# Antibody mutations against a LIM zinc-binding domain

A loop glutamine, contacted by several heavy-chain residues of the starting antibody Fv, marks the site on this target, a LIM zinc-binding domain-containing protein from Prolixibacteraceae. All structures and binding effects here are computed, not measured.

Target sequence: MNSMDKDWRLQGQEKYLFGKKLIHKNYFDRTNQSDHDHCEFCNEKFSDSDIGCLLAGFATIDNYHWICEKCFDDFKSEFEWAIE

Starting Fv: VH: DVQLQESGPSLVKPSQTLSLTCSVTGDLKLIKYLSWIRKFPGNRLEYMGYVHLDGNTFYNPSLKSRISITRDTSKNQYYLDLNSVTTEDTATYYCANIFLGYWGQGTLVTVSA VL: DIVLTQSPATLSVTPGNSVSLSCRASQSVKRFLHWYQQKSHESPRLLIKFAKTLESGIPSRFSGSGSGTDFTLSINSVETEDFGMYFCQQAFSDPDTFGGGTKLEIK

Predicted complex (target, then binder):
């Protein structure tokens, strides 16, 4: 349970994600050279080499932006995401 | 929870650089974007820009050649520099995370000869 | 820049009555329109996010409607603590912009 009254994951500057097409995928299957990424909203880490990190989520087509499953479910209506 | 506090001069002469500091206390991990906003006489608000925790910045195009927003993570401080000020830059300046409702108290900066 | 035009500039109301505040955008901001309350000597408080979603801790007498260019903040049965300034803000197109505000005052 978040001890805060406000949802800190939304800070009002995420407009670049509106309307994006997303792919649900394992982080291992990424098509770029990143060694890690962070969820665009909650900042949780994606990594296939570090222990305790996210191993799957939603990525933009170019694999440069990642959204964890919880933040996807929480914000998909506001951002009108489409799943490929 | 987070507290923000602006500090800096209250009077700046035309053509000089306005420099302000935003000091942050509390749970700093909650701040992904630290923004500067100013309120002109007459209640008009202008969004000046932000710095993201990854170091990326956005500057309002109306200020782009004059504005710099930076941070010093070791001091938990953020800085606004606005170059070549004129009397039109007289305003109350706020550092804020607008959407989460964390605002400093605001500091009035008067630009006058 | 997207211009947000708020009307009326001042709205006088007797407590217990209901009011509606208008915000019109110069071009579509989809649902990225947010409403804030600012009382004297206080920082702004988020009331409504994404045009319609009531922020946690905000009384249910506040509601928002609209999308695109025309937005409304409604206050059902205004209470004395509701008097103050109300601003809309768009965060769809850079730079963020604010409306000029509506002052809600006691009649």

H: and L: mark the antibody's heavy and light chains, each numbered sequentially; unprefixed residues are the target's. Each step is compared with the current lead, the best design so far.

## H:L53T + H:G101I + H:Y102F

Problem: What does H:L53T in CDR-H2 do alongside H:G101I + H:Y102F in CDR-H3?

Solution: Predicted affinity is lower. Originally H:L53 grazes N43, H:G101 grazes K6 and H:Y102 has no stable partner. The variant cannot be placed reliably, leaving the cause unclear.

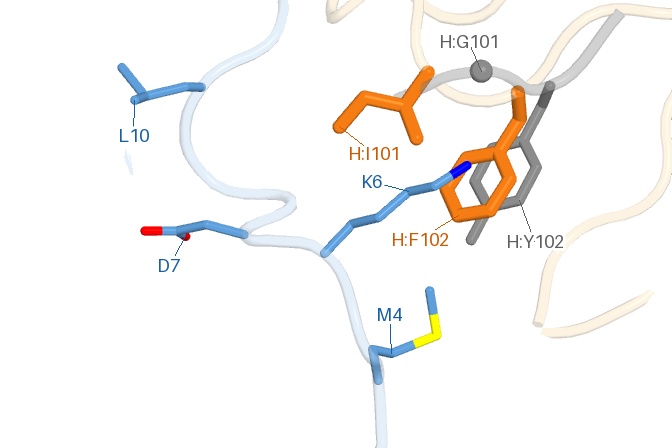
H:G101I + H:Y102F, overlaid on the earlier pose near K6 and L10, with old side chains gray, new ones orange and target residues blue. The close-ups each come from a single predicted structure, whose polar contacts are dashed; a bond that most other predictions lack is treated as absent in the text.

## H:L100F

Problem: How does H:L100F in CDR-H3 fare?

Solution: It underperforms in silico. Leucine lies against W8 and Q11, and its backbone hydrogen-bonds to K6. Phenylalanine yields no dependable pose; its ring may fit poorly here.

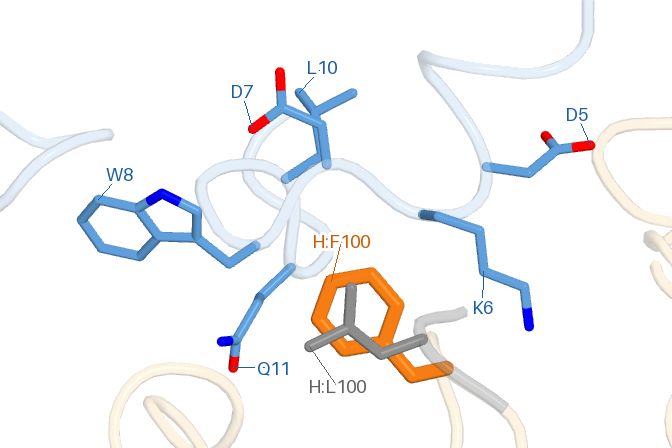
H:L100F near K6, W8 and Q11.

## H:I31V + H:L100Y + L:S93L

Problem: What follows from H:I31V + H:L100Y + L:S93L, in CDR-H1, CDR-H3 and CDR-L3?

Solution: Predicted affinity is lower, and the pose is uncertain. Previously H:I31 only brushes Q11, and L:S93 brushes K15. Another ring at H:100 is a plausible culprit, but is not isolated.

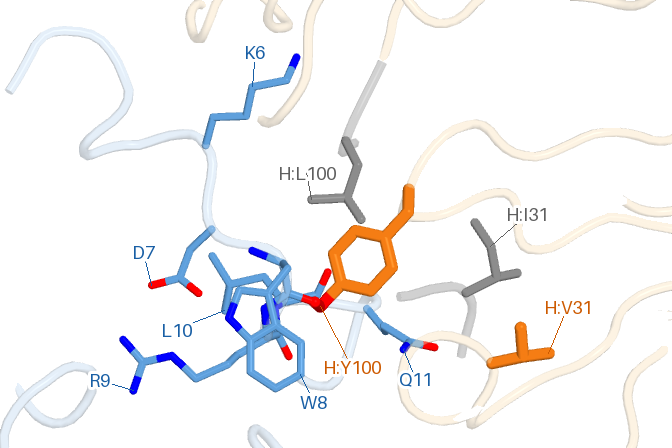
H:L100Y + H:I31V near W8 and Q11.

## H:K32F

Problem: What does H:K32F in CDR-H1 do?

Solution: It outperforms in silico and becomes the current lead. Lysine salt-bridges to E14 and hydrogen-bonds to the backbone of R9, E40 and F41. Phenylalanine gives these up, keeps the Q11 contacts and settles against W8, C42 and N43. Burying a ring probably costs less than stripping water from a charge.

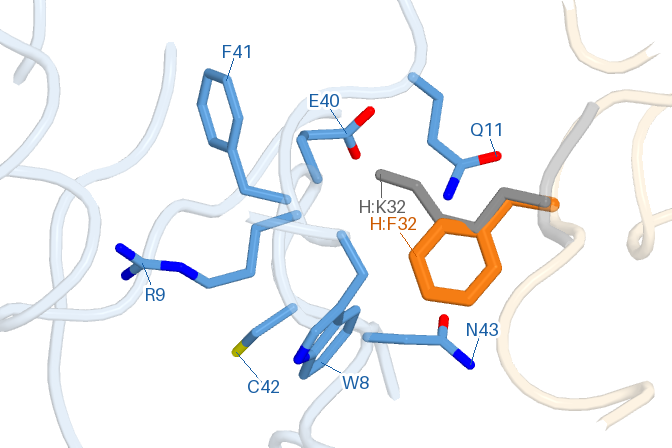
H:K32F among W8, Q11, C42 and N43.

## H:Y33V + H:G101Y + L:D94T

Problem: How does H:Y33V + H:G101Y + L:D94T, spanning CDR-H1, CDR-H3 and CDR-L3, compare?

Solution: Predicted affinity is much lower, with no trustworthy pose. The mutations remove a ring lying against Q11 and Q13, enlarge a glycine near K6 and eliminate an acid paired with K15. Any could contribute.

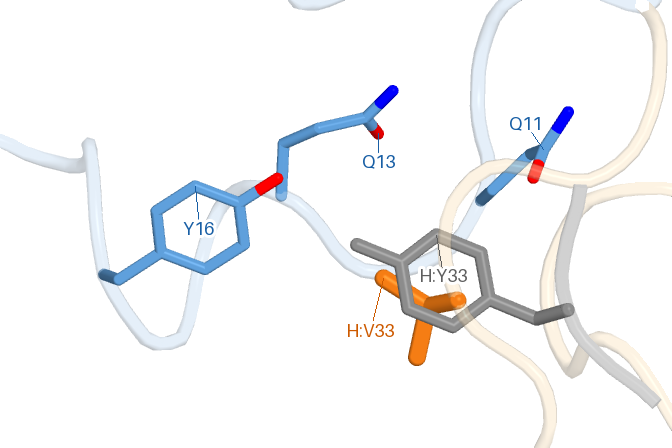
H:Y33V near Q11, Q13 and Y16.

## L:F32L

Problem: What is the effect of L:F32L in CDR-L1?

Solution: The variant underperforms in silico. Phenylalanine contacts F18 and F79; leucine keeps F18 but trades F79 for E14, while heavy-chain packing with Q13 and N43 disappears. A broad ring seems to suit this aromatic patch better.

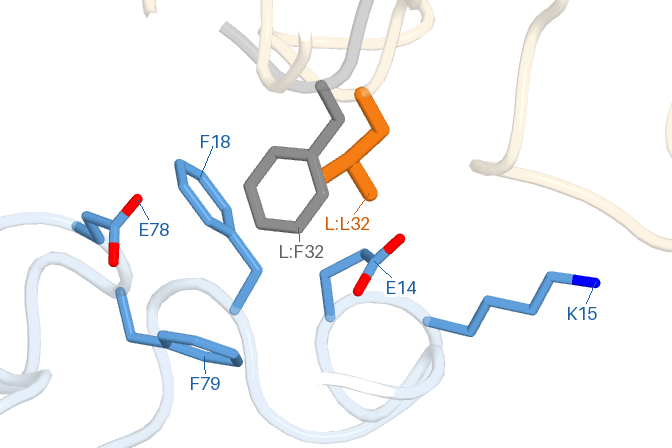
L:F32L near E14, F18 and F79.

## H:L30M + H:G101D + L:R31D

Problem: What comes of H:L30M + H:G101D + L:R31D, in CDR-H1, CDR-H3 and CDR-L1?

Solution: Predicted affinity is far lower, and no reliable pose emerges. Beforehand H:L30 rests on W8, H:G101 is near K6 and L:R31 skims E78. An aspartate there might repel E78, though the mutations cannot be separated.

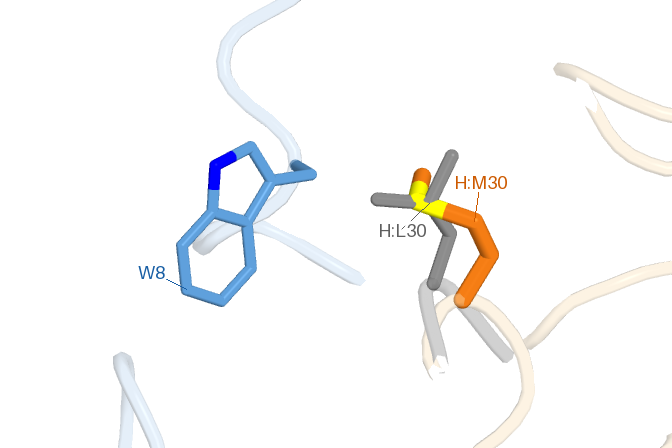
H:L30M overlaid on the earlier pose beside W8.

## L:F50Y + L:A91S

Problem: What happens when L:F50Y in CDR-L2 and L:A91S in CDR-L3 each add a hydroxyl?

Solution: Predicted affinity is much higher, making this the current lead. Both old residues make only glancing contacts. Now the pose shifts: L:Y50 lies against D5 and L10, and L:S91 hydrogen-bonds to E14. L:R31 gains a salt bridge to D5 and H:F32 reaches F41, although Q13 packing is lost. Hydroxyls plausibly suit this acidic surface, but the credit belongs to the pair.

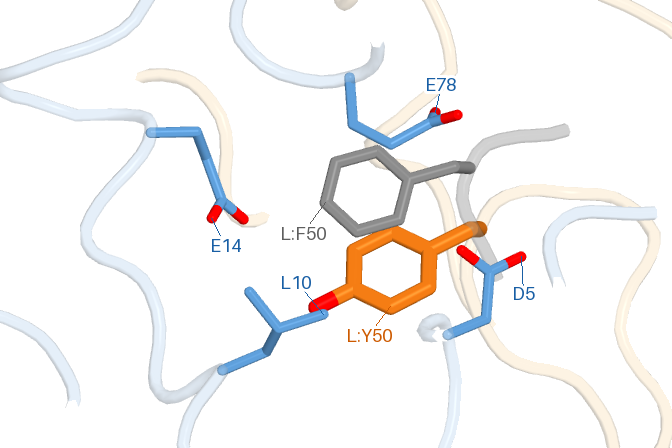
L:F50Y near D5, L10, E14 and E78.

## L:R31G

Problem: How does L:R31G in CDR-L1 perform?

Solution: It underperforms badly in silico. Arginine forms salt bridges with D5 and E78, whereas glycine holds no lasting contact. L:Y50 and L:T53 also lose D5, suggesting that the positive charge anchors this region.

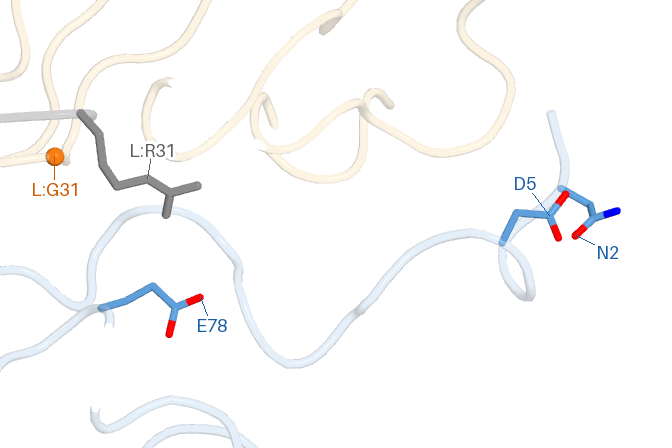
L:R31G near D5 and E78.

## H:L100V

Problem: What does the smaller side chain of H:L100V do in CDR-H3?

Solution: Predicted affinity is far lower. Valine keeps Q11 and picks up K6, but loses W8, and light-chain contacts with D5 vanish. With valine apparently too short and rings perhaps too bulky, leucine seems the best fit tried.

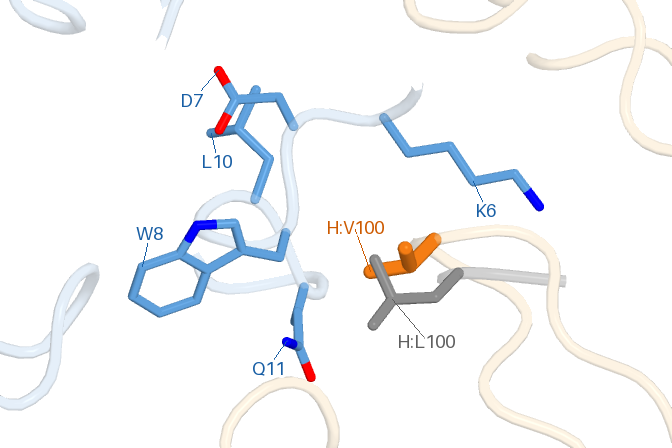
H:L100V near K6, W8 and Q11.

## L:S91I

Problem: How does L:S91I in CDR-L3 compare?

Solution: It greatly underperforms in silico. Serine's hydrogen bond to E14 gives way to a backbone bond to K15, and L:R31 loses D5. A small hydroxyl probably suits the neighboring carboxylate better than branched hydrocarbon does.

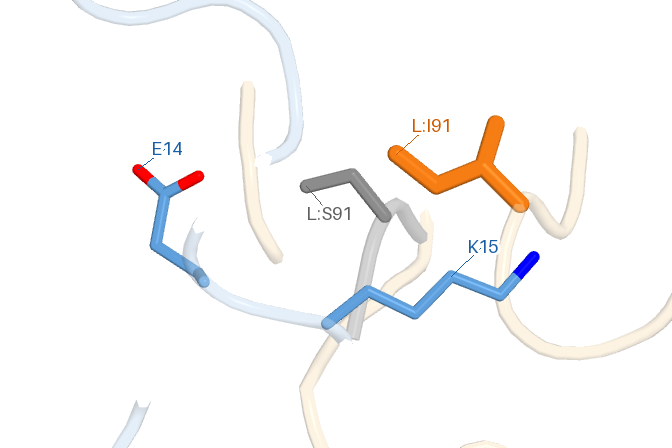
L:S91I beside E14 and K15.

## L:F32N + L:E55D

Problem: What results from L:F32N in CDR-L1 with L:E55D in CDR-L2?

Solution: Predicted affinity is lower. L:F32 covers E14 and F18, while asparagine merely brushes E14, whose hydrogen bond passes from L:S91 to L:Y50. L:D55 loses a marginal K6 contact. The missing ring is the likelier cause, given L:F32L.

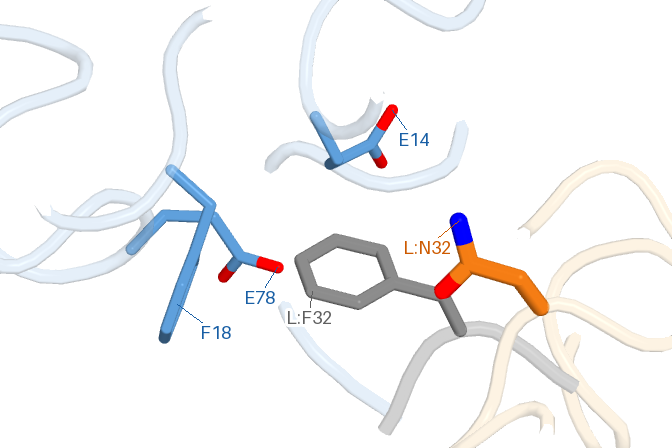
L:F32N near E14 and F18.

## H:L30K + L:E55W + L:S56T

Problem: How does H:L30K in CDR-H1 fare with L:E55W + L:S56T in CDR-L2?

Solution: The trio outperforms in silico and becomes the current lead. H:K30 preserves leucine's W8 packing and backbone bond to Q11. L:W55 lies against K6, which glutamate only grazed, while L:T56 gives up serine's hydrogen bond to K6. Tryptophan covering the lysine may help, but is not tested alone.

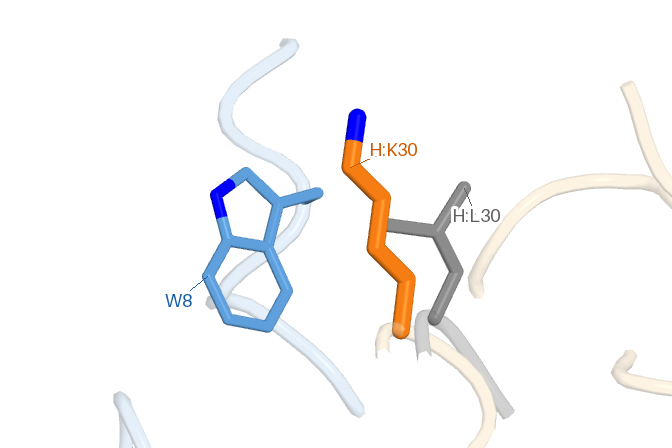
H:L30K beside W8.

## L:F32V + L:Y50L

Problem: What happens with L:F32V in CDR-L1 and L:Y50L in CDR-L2?

Solution: Predicted affinity is much lower. Valine loses E14 and F18, and leucine retains D5 but not L10. Heavy-chain contacts with Q11 also thin out, so the rings may help seat the whole Fv.

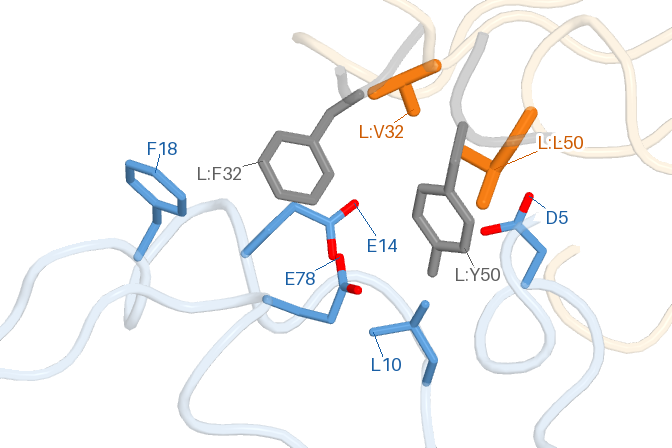
L:Y50L + L:F32V near D5, L10, E14 and F18.

## H:F99L

Problem: What is the effect of H:F99L in CDR-H3?

Solution: Predicted affinity is higher, and this becomes the current lead. Leucine keeps Q11 but releases G12. Framework residue L:K49 gains a hydrogen bond to the L10 backbone, while L:L54 loses one to K6. Less bulk may ease the fit, though the contacts give no clear explanation.

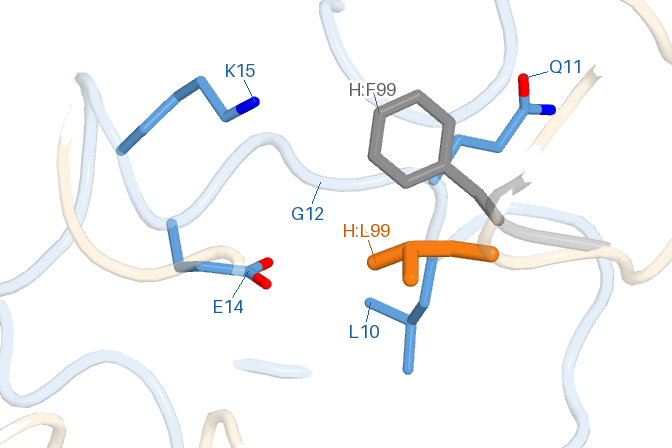
H:F99L near L10, Q11 and G12.

## H:L53I + L:S93E

Problem: How does H:L53I in CDR-H2 with L:S93E in CDR-L3 compare?

Solution: Predicted affinity is about the same, so the current lead stays. Isoleucine loosens leucine's contact with N43, and glutamate, like serine, only skims K15. Both positions appear peripheral.

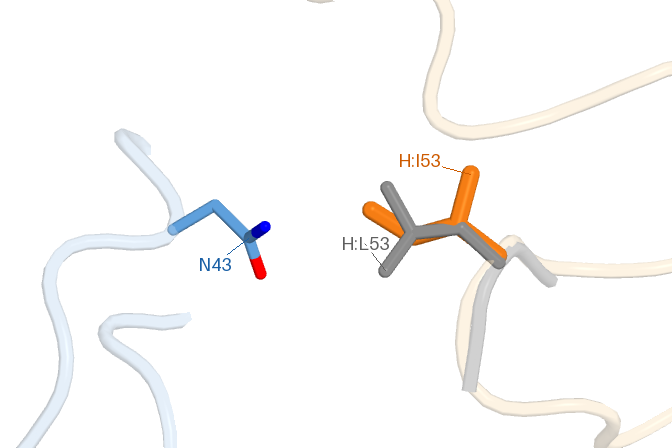
H:L53I beside N43.

## L:D94E

Problem: What does lengthening an acid with L:D94E do in CDR-L3?

Solution: It performs similarly in silico and is not kept. Glutamate still lies against K15 but lacks aspartate's salt bridge. That bridge may be dispensable, perhaps because L:D96 also pairs with K15.

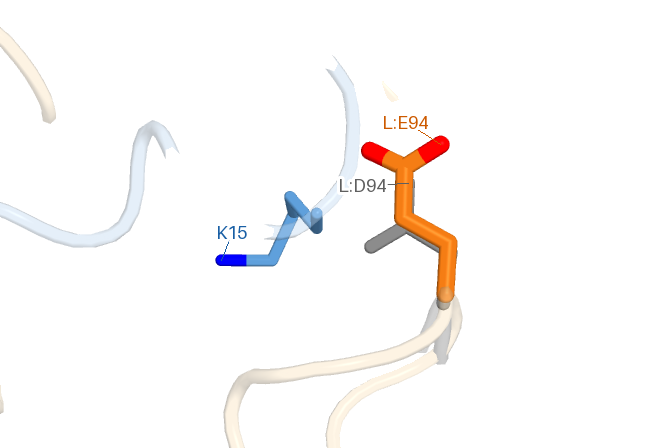
L:D94E beside K15.

## H:F32K + H:L100V + L:Y50F

Problem: What follows from reverting H:F32K + L:Y50F together with H:L100V?

Solution: The combination underperforms heavily in silico. H:K32 recovers its polar bonds but loses W8, C42 and N43; L:F50 swaps D5 for E78; and H:N97 loses its hydrogen bond to Q11. H:V100 retains W8 here, so losing that contact may not fully explain valine's earlier result. Blame cannot be assigned to one mutation.

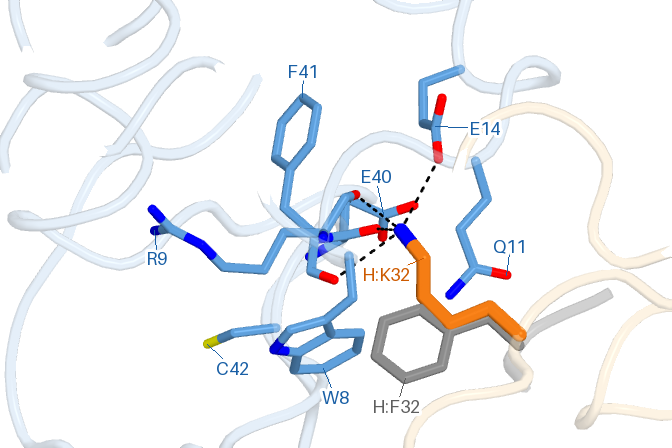
H:F32K among W8, Q11, E14 and F41.

## What this target wants from a binder

The best design comes from the H:F99L step and carries H:L30K + H:K32F + H:F99L + L:F50Y + L:E55W + L:S56T + L:A91S. Its predicted affinity is far higher than the starting Fv's, and its modelled interface is confident.

Final Fv: VH: DVQLQESGPSLVKPSQTLSLTCSVTGDLKKIFYLSWIRKFPGNRLEYMGYVHLDGNTFYNPSLKSRISITRDTSKNQYYLDLNSVTTEDTATYYCANILLGYWGQGTLVTVSA VL: DIVLTQSPATLSVTPGNSVSLSCRASQSVKRFLHWYQQKSHESPRLLIKYAKTLWTGIPSRFSGSGSGTDFTLSINSVETEDFGMYFCQQSFSDPDTFGGGTKLEIK

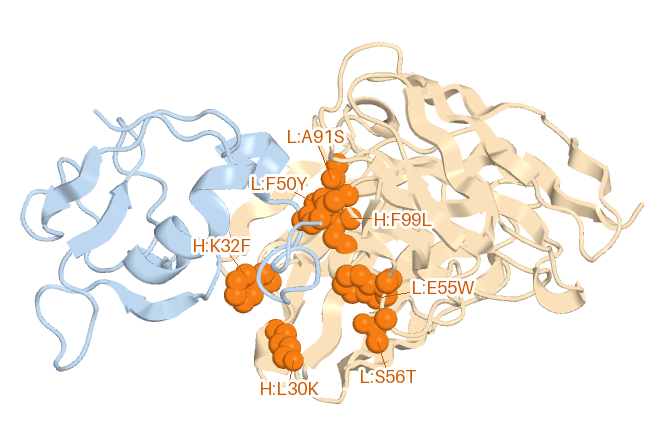
The final complex, with the target pale blue, the binder pale orange and side chains that differ from the start as orange spheres.

Around W8 and Q11, the predictions favor well-sized nonpolar side chains: phenylalanine at H:32 and leucine at H:99 and H:100. H:K30, H:Y33 and H:N97 complete the contacts with Q11.

On the light chain, they favor arginine at L:31 for D5 and E78, an aromatic ring at L:32 for F18, and the combination of L:Y50 against D5 and L10 with a small hydroxyl at L:91 for E14. L:W55 covers K6 and the L:D94 and L:D96 acids meet K15, though their separate contributions are unproven.

The predictions disfavor lysine at H:32, rings or valine at H:100, glycine at L:31, smaller side chains at L:32 and isoleucine at L:91. Replacing H:G101 also merits caution, although it is only ever changed alongside other mutations.